Tuning a minibinder against AP-5 complex subunit sigma-1-like

The starting design is a helical minibinder of 91 residues, modelled against AP-5 complex subunit sigma-1-like from Branchiostoma, or possibly one domain of that protein. Every structure and every effect on binding described here comes from computer prediction, not from measurement.

Target sequence: MVRSVIIQTVTPGPCRVLYAQMYGCAGDQTGSLAQTAARGRQKEQVATVARQVQSECSFQQHCAAADPVGEEVRRHLSQEGAVVPQTGIFQMPPGEPFGTKVFTVWQTAANCGLALVCENHENRQQAAATLSQIFRLLRQHLRVLTQPEEVLQKADRVAAILHHFLPQGQLLFLNSRAVRHKEKELELMLSGK

Starting binder sequence: SYDKELFEKYLKLSFEEAKKIFLEAVKNGDENSLKQLARVGDEKGWNFVDALLKEDATKSEIVLVLRIYIDVSPNFLYYQEKLTEKIRELN

Co-folded model of the target and the binder:
């Protein structure tokens, strides 16, 4: 399953979480002290992933800046209004911040980043495909590339997208027809039908 | 950013005094006061978000409070859920 979904700002500027979701941590009834500690761990988990995505994105940008051919291509595409996304994957060993081995797939475009933190047994290609799907929907329904703060203003739309395309943190394998069907269901939900 | 002097000042307040200052800070967009009061609320077990939701808060006020709690609160997932539902109602 997916353990966490994180939407954040990325470079340039400070790393700021705009929305997060955690999955599979429900049902700990050991008391208020245990709940407080668990919530503190969840906050630290989200913050640690967000900082690492920022660092990975910045590193890729520095490597790209050292390649004059790639830099010229990127400048040309930006002048034509094309947004060039960055993507990556990293692993986190058992212990911190998740206790178990997890991997994170991430994608950024302009100043907006999206990450899925997945259990180690999950399929990397399926996770990356789901990540790209969710990011495409965020770009379609929100102005995340120009106004990433709109994630806060339309947090209800973010929740709806995740509910339909990452239900209970489960990675879905969808063909094009199934994707279009879910997109229509999402549109009906967002219109209040 | 952490403002220790303001945090300690607000920590000495009663719930009703702190709630009044919180609701006023929301209307004025006073982010520093909101950050410290969110931290005080977490320390004391006070739910300023429930107080806000009983008011006729604007969408921009709800979004401001959502941003503050995501930034500073260990309980932000709980508050994010409540505030997101309010945003849905206002949209």
């Amino acid at each position: 399953m997916v353990r966490s979904v994180i939407i954040q700002t990325v470079t340039p500027g400070p790393c700021r979480v705009l929305y997060a979701q955690m999955y599979g941590c429900a049902g700990d009834q050991t008391g208020s002290l245990a709940q407080t500690a668990a919530r503190g761990r969840q906050k630290e988990q989200v913050a640690t992933v967000a900082r690492q995505v920022q660092s990975e994105c910045s590193f890729q940008q520095h490597c790209a800046a050292a390649d004059p051919v790639g830099e010229e291509v990127r400048r040309h595409l930006s002048q034509e209004g094309a947004v060039v996304p960055q993507t990556g994957i990293f692993q986190m060993p058992p212990g911190e911040p998740f206790g178990t081995k997890v991997f994170t797939v991430w994608q950024t475009a302009a100043n907006c980043g999206l990450a899925l933190v997945c259990e180690n047994h999950e399929n990397r290609q399926q996770a990356a495909a789901t990540l790209s799907q969710i990011f495409r929907l965020l770009r379609q329904h929100l102005r995340v590339l120009t106004q990433p703060e709109e994630v806060l203003q339309k947090a209800d739309r973010v929740a709806a997208i995740l509910h339909h395309f990452l239900p209970q943190g489960q990675l879905l394998f969808l063909n094009s027809r199934a994707v279009r069907h879910k997109e229509k269901e999402l549109e009906l939900m967002l219109s209040g039908k | 950013s952490y403002d220790k002097e303001l945090f300690e000042k607000y920590l000495k307040l009663s719930f009703e005094e702190a709630k009044k200052i919180f609701l006023e800070a929301v209307k004025n967009g006073d982010e520093n006061s909101l950050k410290q009061l969110a931290r005080v609320g977490d320390e004391k077990g006070w739910n300023f978000v429930d107080a806000l939701l009983k008011e006729d808060a604007t969408k921009s006020e709800i979004v401001l409070v959502l941003r503050i709690y995501i930034d500073v609160s260990p309980n932000f997932l709980y508050y994010q859920e409540k505030l997101t539902e309010k945003i849905r109602e206002l949209n």

The binder meets the target with its fifth and sixth helices and the loop between them. Helix 5 runs past target residues Q153, L152, R16 and V17. The loop lies beside a target helix bearing R39 and K43. Helix 6 crosses the target strand that holds Y19, A20 and M22, then continues to target residues A155 and D156. Each variant below is made from the running best, initially the starting design, and compared with it. Changes always refer to binder residues.

1. What does F76I do? F76, at the start of helix 6, rests against the target's A20, K43 and V46. Result: the variant is predicted to bind far more weakly, and the starting design remains the running best. No reliable pose emerges, so there are no new contacts to inspect. Isoleucine is still hydrophobic, which suggests that this spot needs the reach and flat face of the ring to span the target's strand and helix.

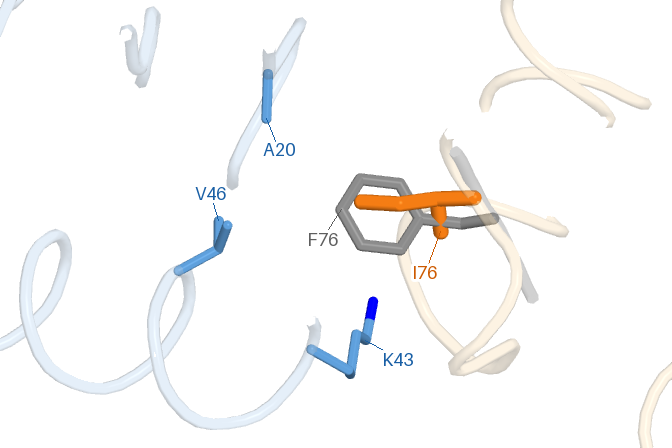
F76I overlaid on the earlier design's pose beside target A20, K43 and V46, with the old side chain in gray, the new one in orange and target residues in blue. Throughout, dashed lines are the polar contacts of just the one model drawn; the discussion ignores those that don't recur across predictions.

2. How does F76P+R88Y fare? It replaces the same phenylalanine along with R88, which lies against the target's D156 near the far end of helix 6. Result: predicted affinity is much lower, and neither change is kept. The binder cannot be placed with confidence. Given variant 1, losing the ring could be explanation enough, but tyrosine also removes a positive charge beside an aspartate, and the two effects cannot be separated.

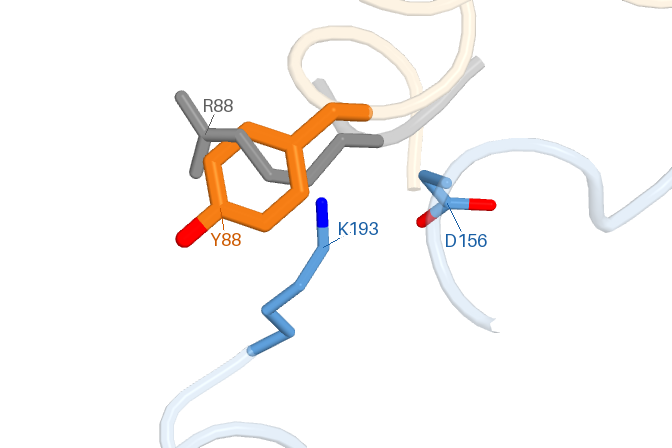
R88Y with target residues D156 and K193.

3. What follows from N28K+L77E? N28, in helix 2, has no lasting contact with the target, while L77 in helix 6 nestles against target A20, M22 and Q42. Result: the pair is predicted to diminish binding and is dropped. The pose is uncertain. Putting a charged carboxylate against alanine and methionine is the likelier cause, since shedding its water would be costly, though a contribution from N28K is not excluded.

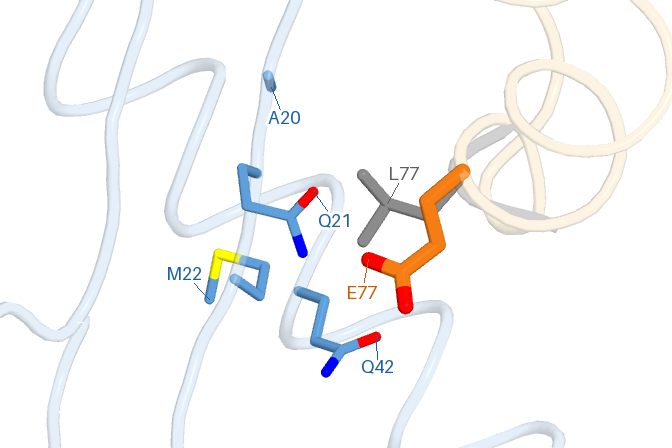
L77E overlaid on the earlier design's pose, with target A20, Q21, M22 and Q42.

4. What happens with P74I? P74 sits in the connecting loop and only grazes the target's R39, G40 and K43. Result: this variant is predicted to bind more tightly and becomes the running best. The isoleucine brushes target T36, R39 and G40, so its contact is also light. A branched hydrophobic side chain may suit the open surface over a glycine, or removing proline may let the loop settle. The contacts do not decide between these ideas.

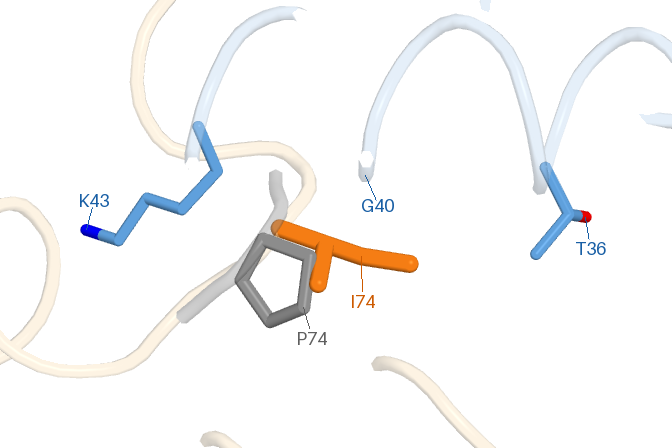
P74I with target residues T36, G40 and K43.

5. What is the effect of K35A+K54V? These lysines belong to helices 3 and 4, and neither touches the target consistently. Result: the variant outperforms the running best in silico, and both changes are carried forward alongside P74I. The new residues make no regular target contact either, so the interface does not explain the gain. An effect on the binder's own fold or net charge is possible, and neither change can be credited alone.

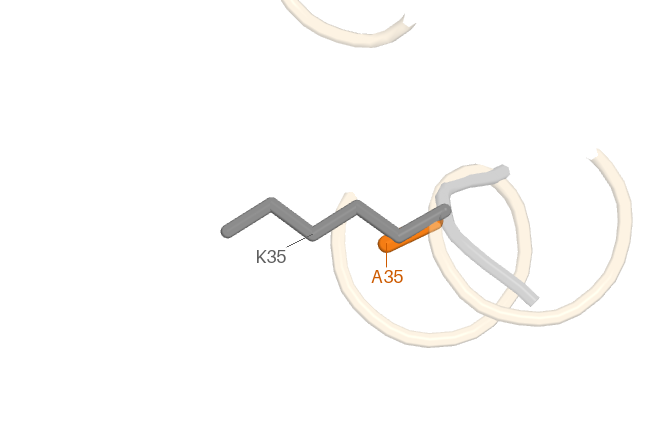
K35A, with no target residue near enough to be drawn.

6. How does the complex respond to I70V? I70, in helix 5, presses on the target's V17, and its backbone forms a hydrogen bond with target K43. Result: the change is predicted to destabilize the complex and is not adopted. Valine keeps both interactions, but binder K59 loses its hydrogen bond to the backbone of target Q153. A side chain shorter by one carbon may fill the space less well and let the helix shift.

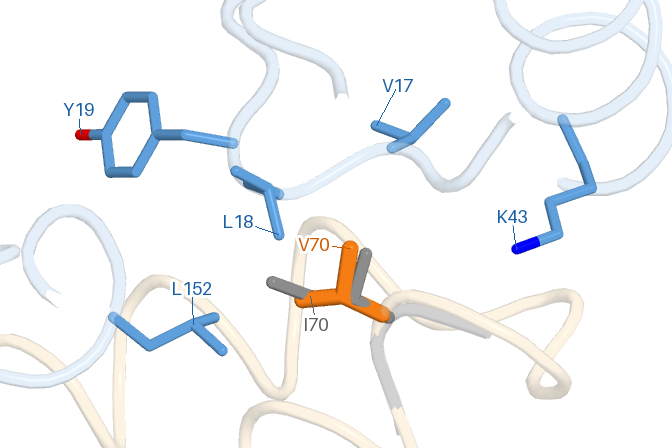
I70V among target residues V17, L18, Y19, K43 and L152.

7. What comes of L66N? L66, a turn earlier in helix 5, leans on the target's L152. Result: L66N is predicted to boost binding, and it joins the running best. Asparagine has only glancing contact with L152, while binder I87 in helix 6 now meets target D156. Giving up a leucine pairing would ordinarily be expected to cost something. The smaller residue may allow the helices to seat differently, although the contacts offer only a partial explanation.

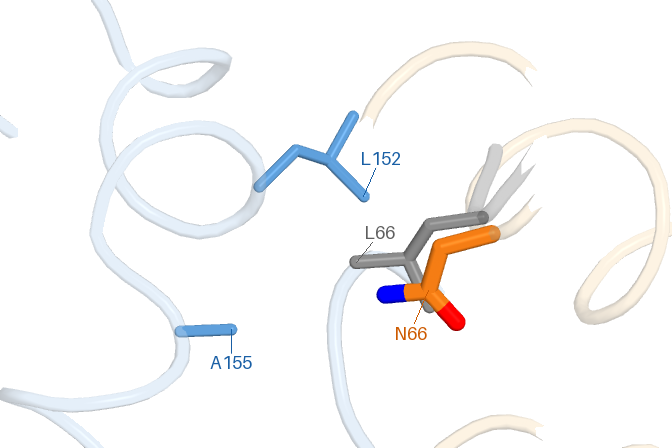
L66N with target residues L152 and A155.

8. What does I70A do? The running best still has isoleucine here, lying against target V17 with its backbone bonded to target K43. Result: predicted affinity falls sharply, so isoleucine stays. Alanine retains the backbone bond but no longer reaches V17. Binder D71 trades its own backbone bond to K43 for a salt bridge with target R16, and binder I74 and Y78 pick up contacts with target T36 and R39, respectively. These additions evidently fail to compensate. With valine costing something and alanine much more, the inference is that hydrophobic bulk at position 70 helps seat the binder.

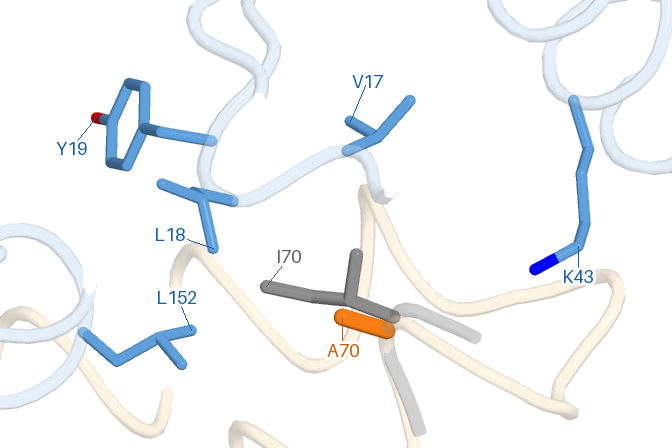
I70A among target residues V17, L18, Y19, K43 and L152.

9. How does K59M+S73H compare? K59 in helix 5 donates a hydrogen bond to the backbone of target Q153, and S73 in the loop bonds through its own backbone to target K43. Result: the variant underperforms by a wide margin in silico and is discarded. It yields no trustworthy pose. Methionine cannot replace lysine as a donor, and histidine may crowd the loop near K43. Either or both could be responsible.

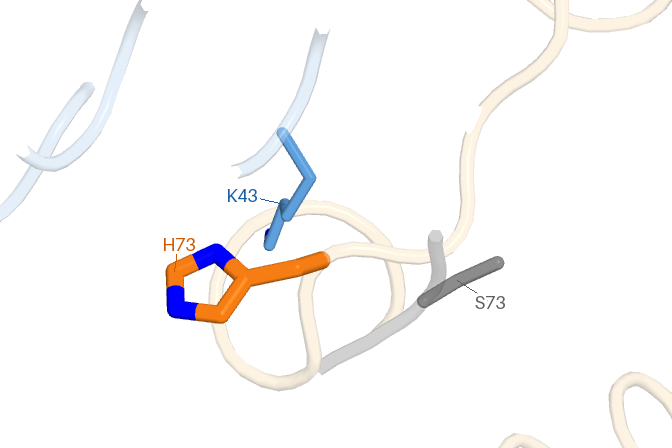
S73H overlaid on the earlier design's pose next to target K43.

10. What happens with R88K? The arginine in helix 6 lies against the target's D156. Result: predicted affinity is about the same, and the running best keeps R88. Lysine rests on D156 as arginine did. Both are long and positively charged, so arginine's particular head group seems unnecessary here.

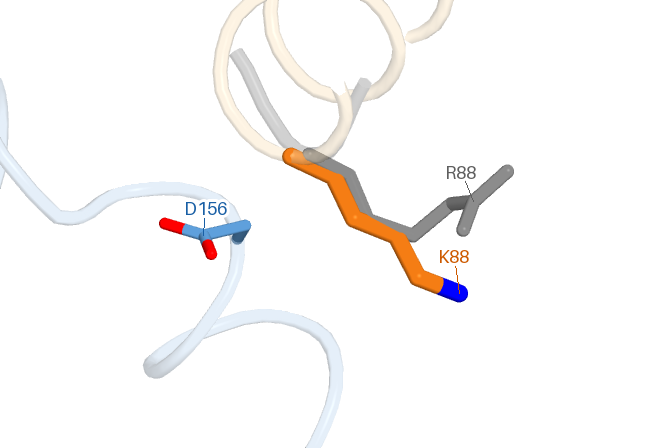
R88K beside target D156.

11. What follows from Q80F? Q80, in helix 6, sits against target Y19 and forms a hydrogen bond with the backbone of target A20. Result: Q80F is predicted to destabilize the complex severely and is set aside. Phenylalanine still touches Y19, but the hydrogen bond is gone, and binder N75 and Y78 now contact target L33, hinting at a shifted pose. The strand's backbone probably needs a polar partner, which a ring cannot supply.

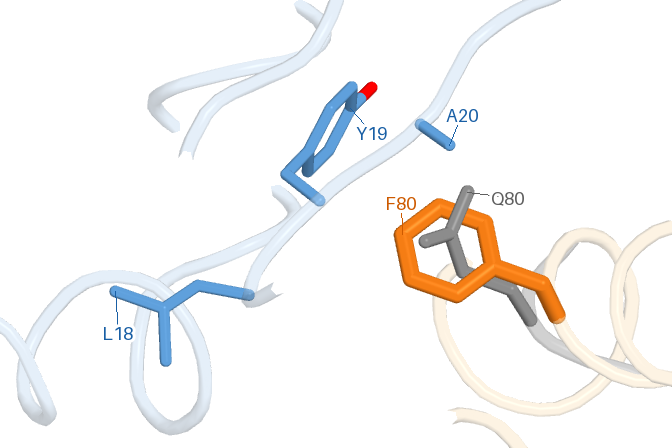
Q80F with target residues L18, Y19 and A20.

12. What is the effect of V72E+I74V? V72, at the end of helix 5, just skims target K43, and in the running best I74 lies against target G40. Result: the variant performs about equally in silico, and neither change is carried forward. Valine at 74 maintains the G40 contact, while glutamate at 72 only skims K43. Placing an acid near a lysine does not guarantee a salt bridge, and none appears here.

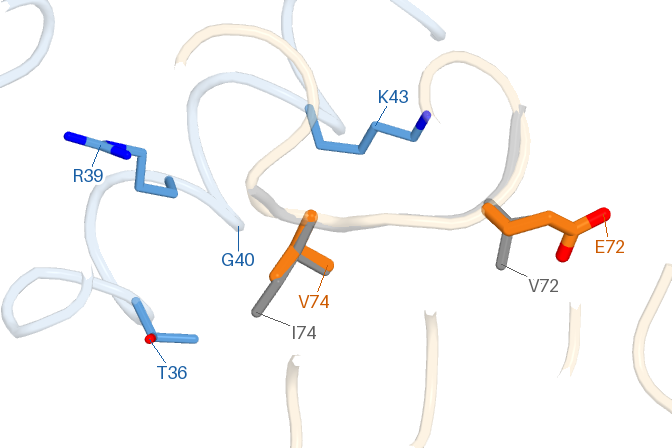
V72E+I74V with target residues T36, R39, G40 and K43.

13. How does Y69N+Q80M fare? Y69 in helix 5 makes marginal contact with target K43, while Q80 touches target Y19 and bonds to the backbone of target A20. Result: the pair is predicted to bind much more weakly and is rejected. No dependable pose is found. Methionine is close to glutamine in size but lacks its amide, so the outcome fits the reading of variant 11. Losing the tyrosine could also matter, perhaps to the binder's own fold.

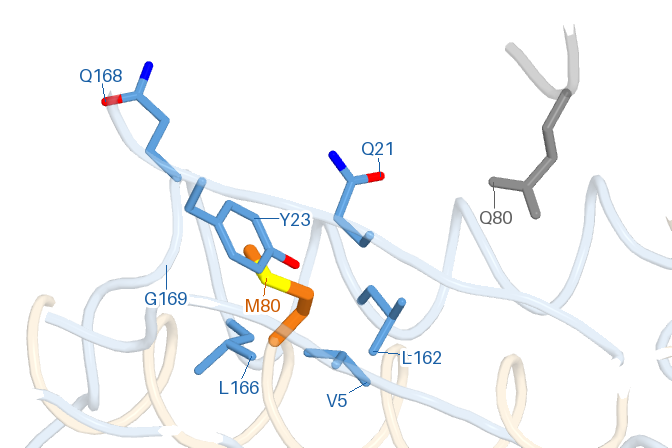
Q80M overlaid on the earlier design's pose, with target residues including V5, Q21, Y23 and L162.

14. What comes of V63T? V63 in helix 5 sits against the target's L152 and Q153. Result: predicted binding is essentially unchanged, and valine is retained. Threonine touches the same residues. It has nearly the same branched shape, suggesting that this position tolerates a hydroxyl when the fit is preserved.

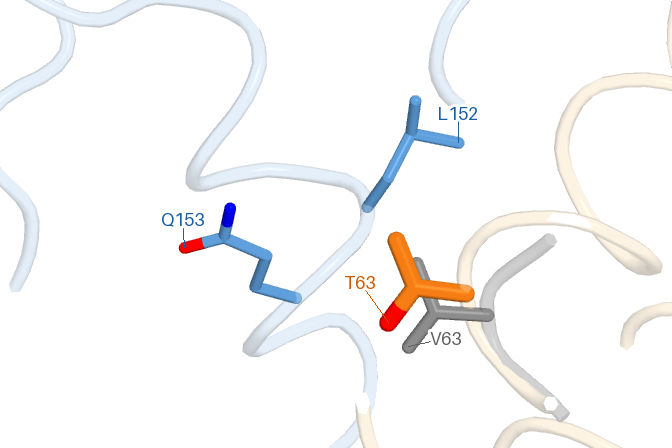
V63T with target residues L152 and Q153.

15. What does I74V do on its own? The loop isoleucine rests on target G40. Result: the variant is predicted to bind about as tightly as the running best, which keeps I74. Valine covers G40 too, so isoleucine's extra carbon appears dispensable here, unlike at position 70. Comparison with variant 12 also suggests that V72E has little effect.

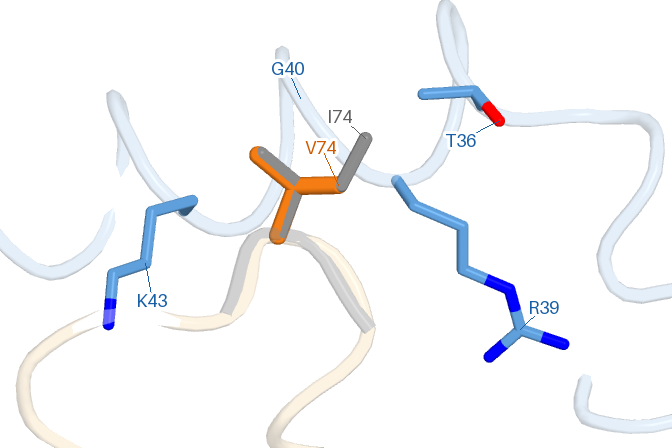
I74V with target residues T36, R39, G40 and K43.

The best design overall carries K35A+K54V+L66N+P74I. It is predicted to bind far more tightly than the starting design, and its interface is modelled with confidence.

Final binder sequence: SYDKELFEKYLKLSFEEAKKIFLEAVKNGDENSLAQLARVGDEKGWNFVDALLVEDATKSEIVLVNRIYIDVSINFLYYQEKLTEKIRELN

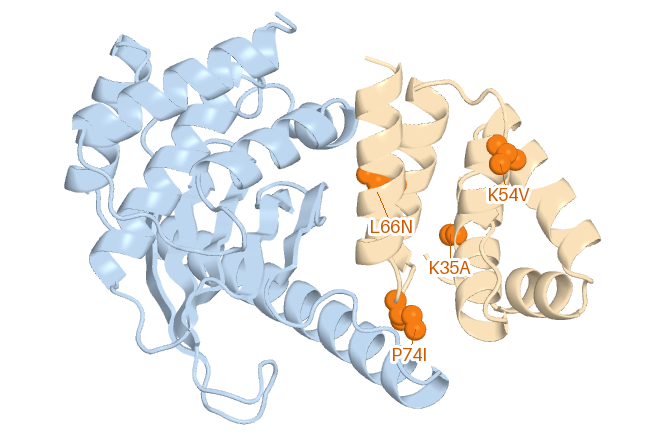
The whole final complex, with the target in pale blue, the binder in pale orange and the side chains that differ from the start as orange spheres.

What does this target want from a binder? The predictions favor an aromatic ring at binder position 76 against target A20, K43 and V46, a full-sized isoleucine at 70 against target V17, and a glutamine at 80 that bonds to the backbone of target A20. They also support keeping L77 against target A20 and M22, K59 bonded to target Q153, and a small residue at 73 near target K43, although these positions are tested only in paired changes.

Elsewhere the predictions allow more freedom. Binder position 74 does well with isoleucine or valine over target G40, position 63 accepts valine or threonine, and position 88 accepts arginine or lysine beside target D156. Asparagine is favored over leucine at 66, and K35A+K54V is favored as a pair despite lying away from the interface. The changes to avoid are shrinking 70, removing the ring at 76, replacing the amide at 80 with a nonpolar group and, more tentatively, putting an acid at 77.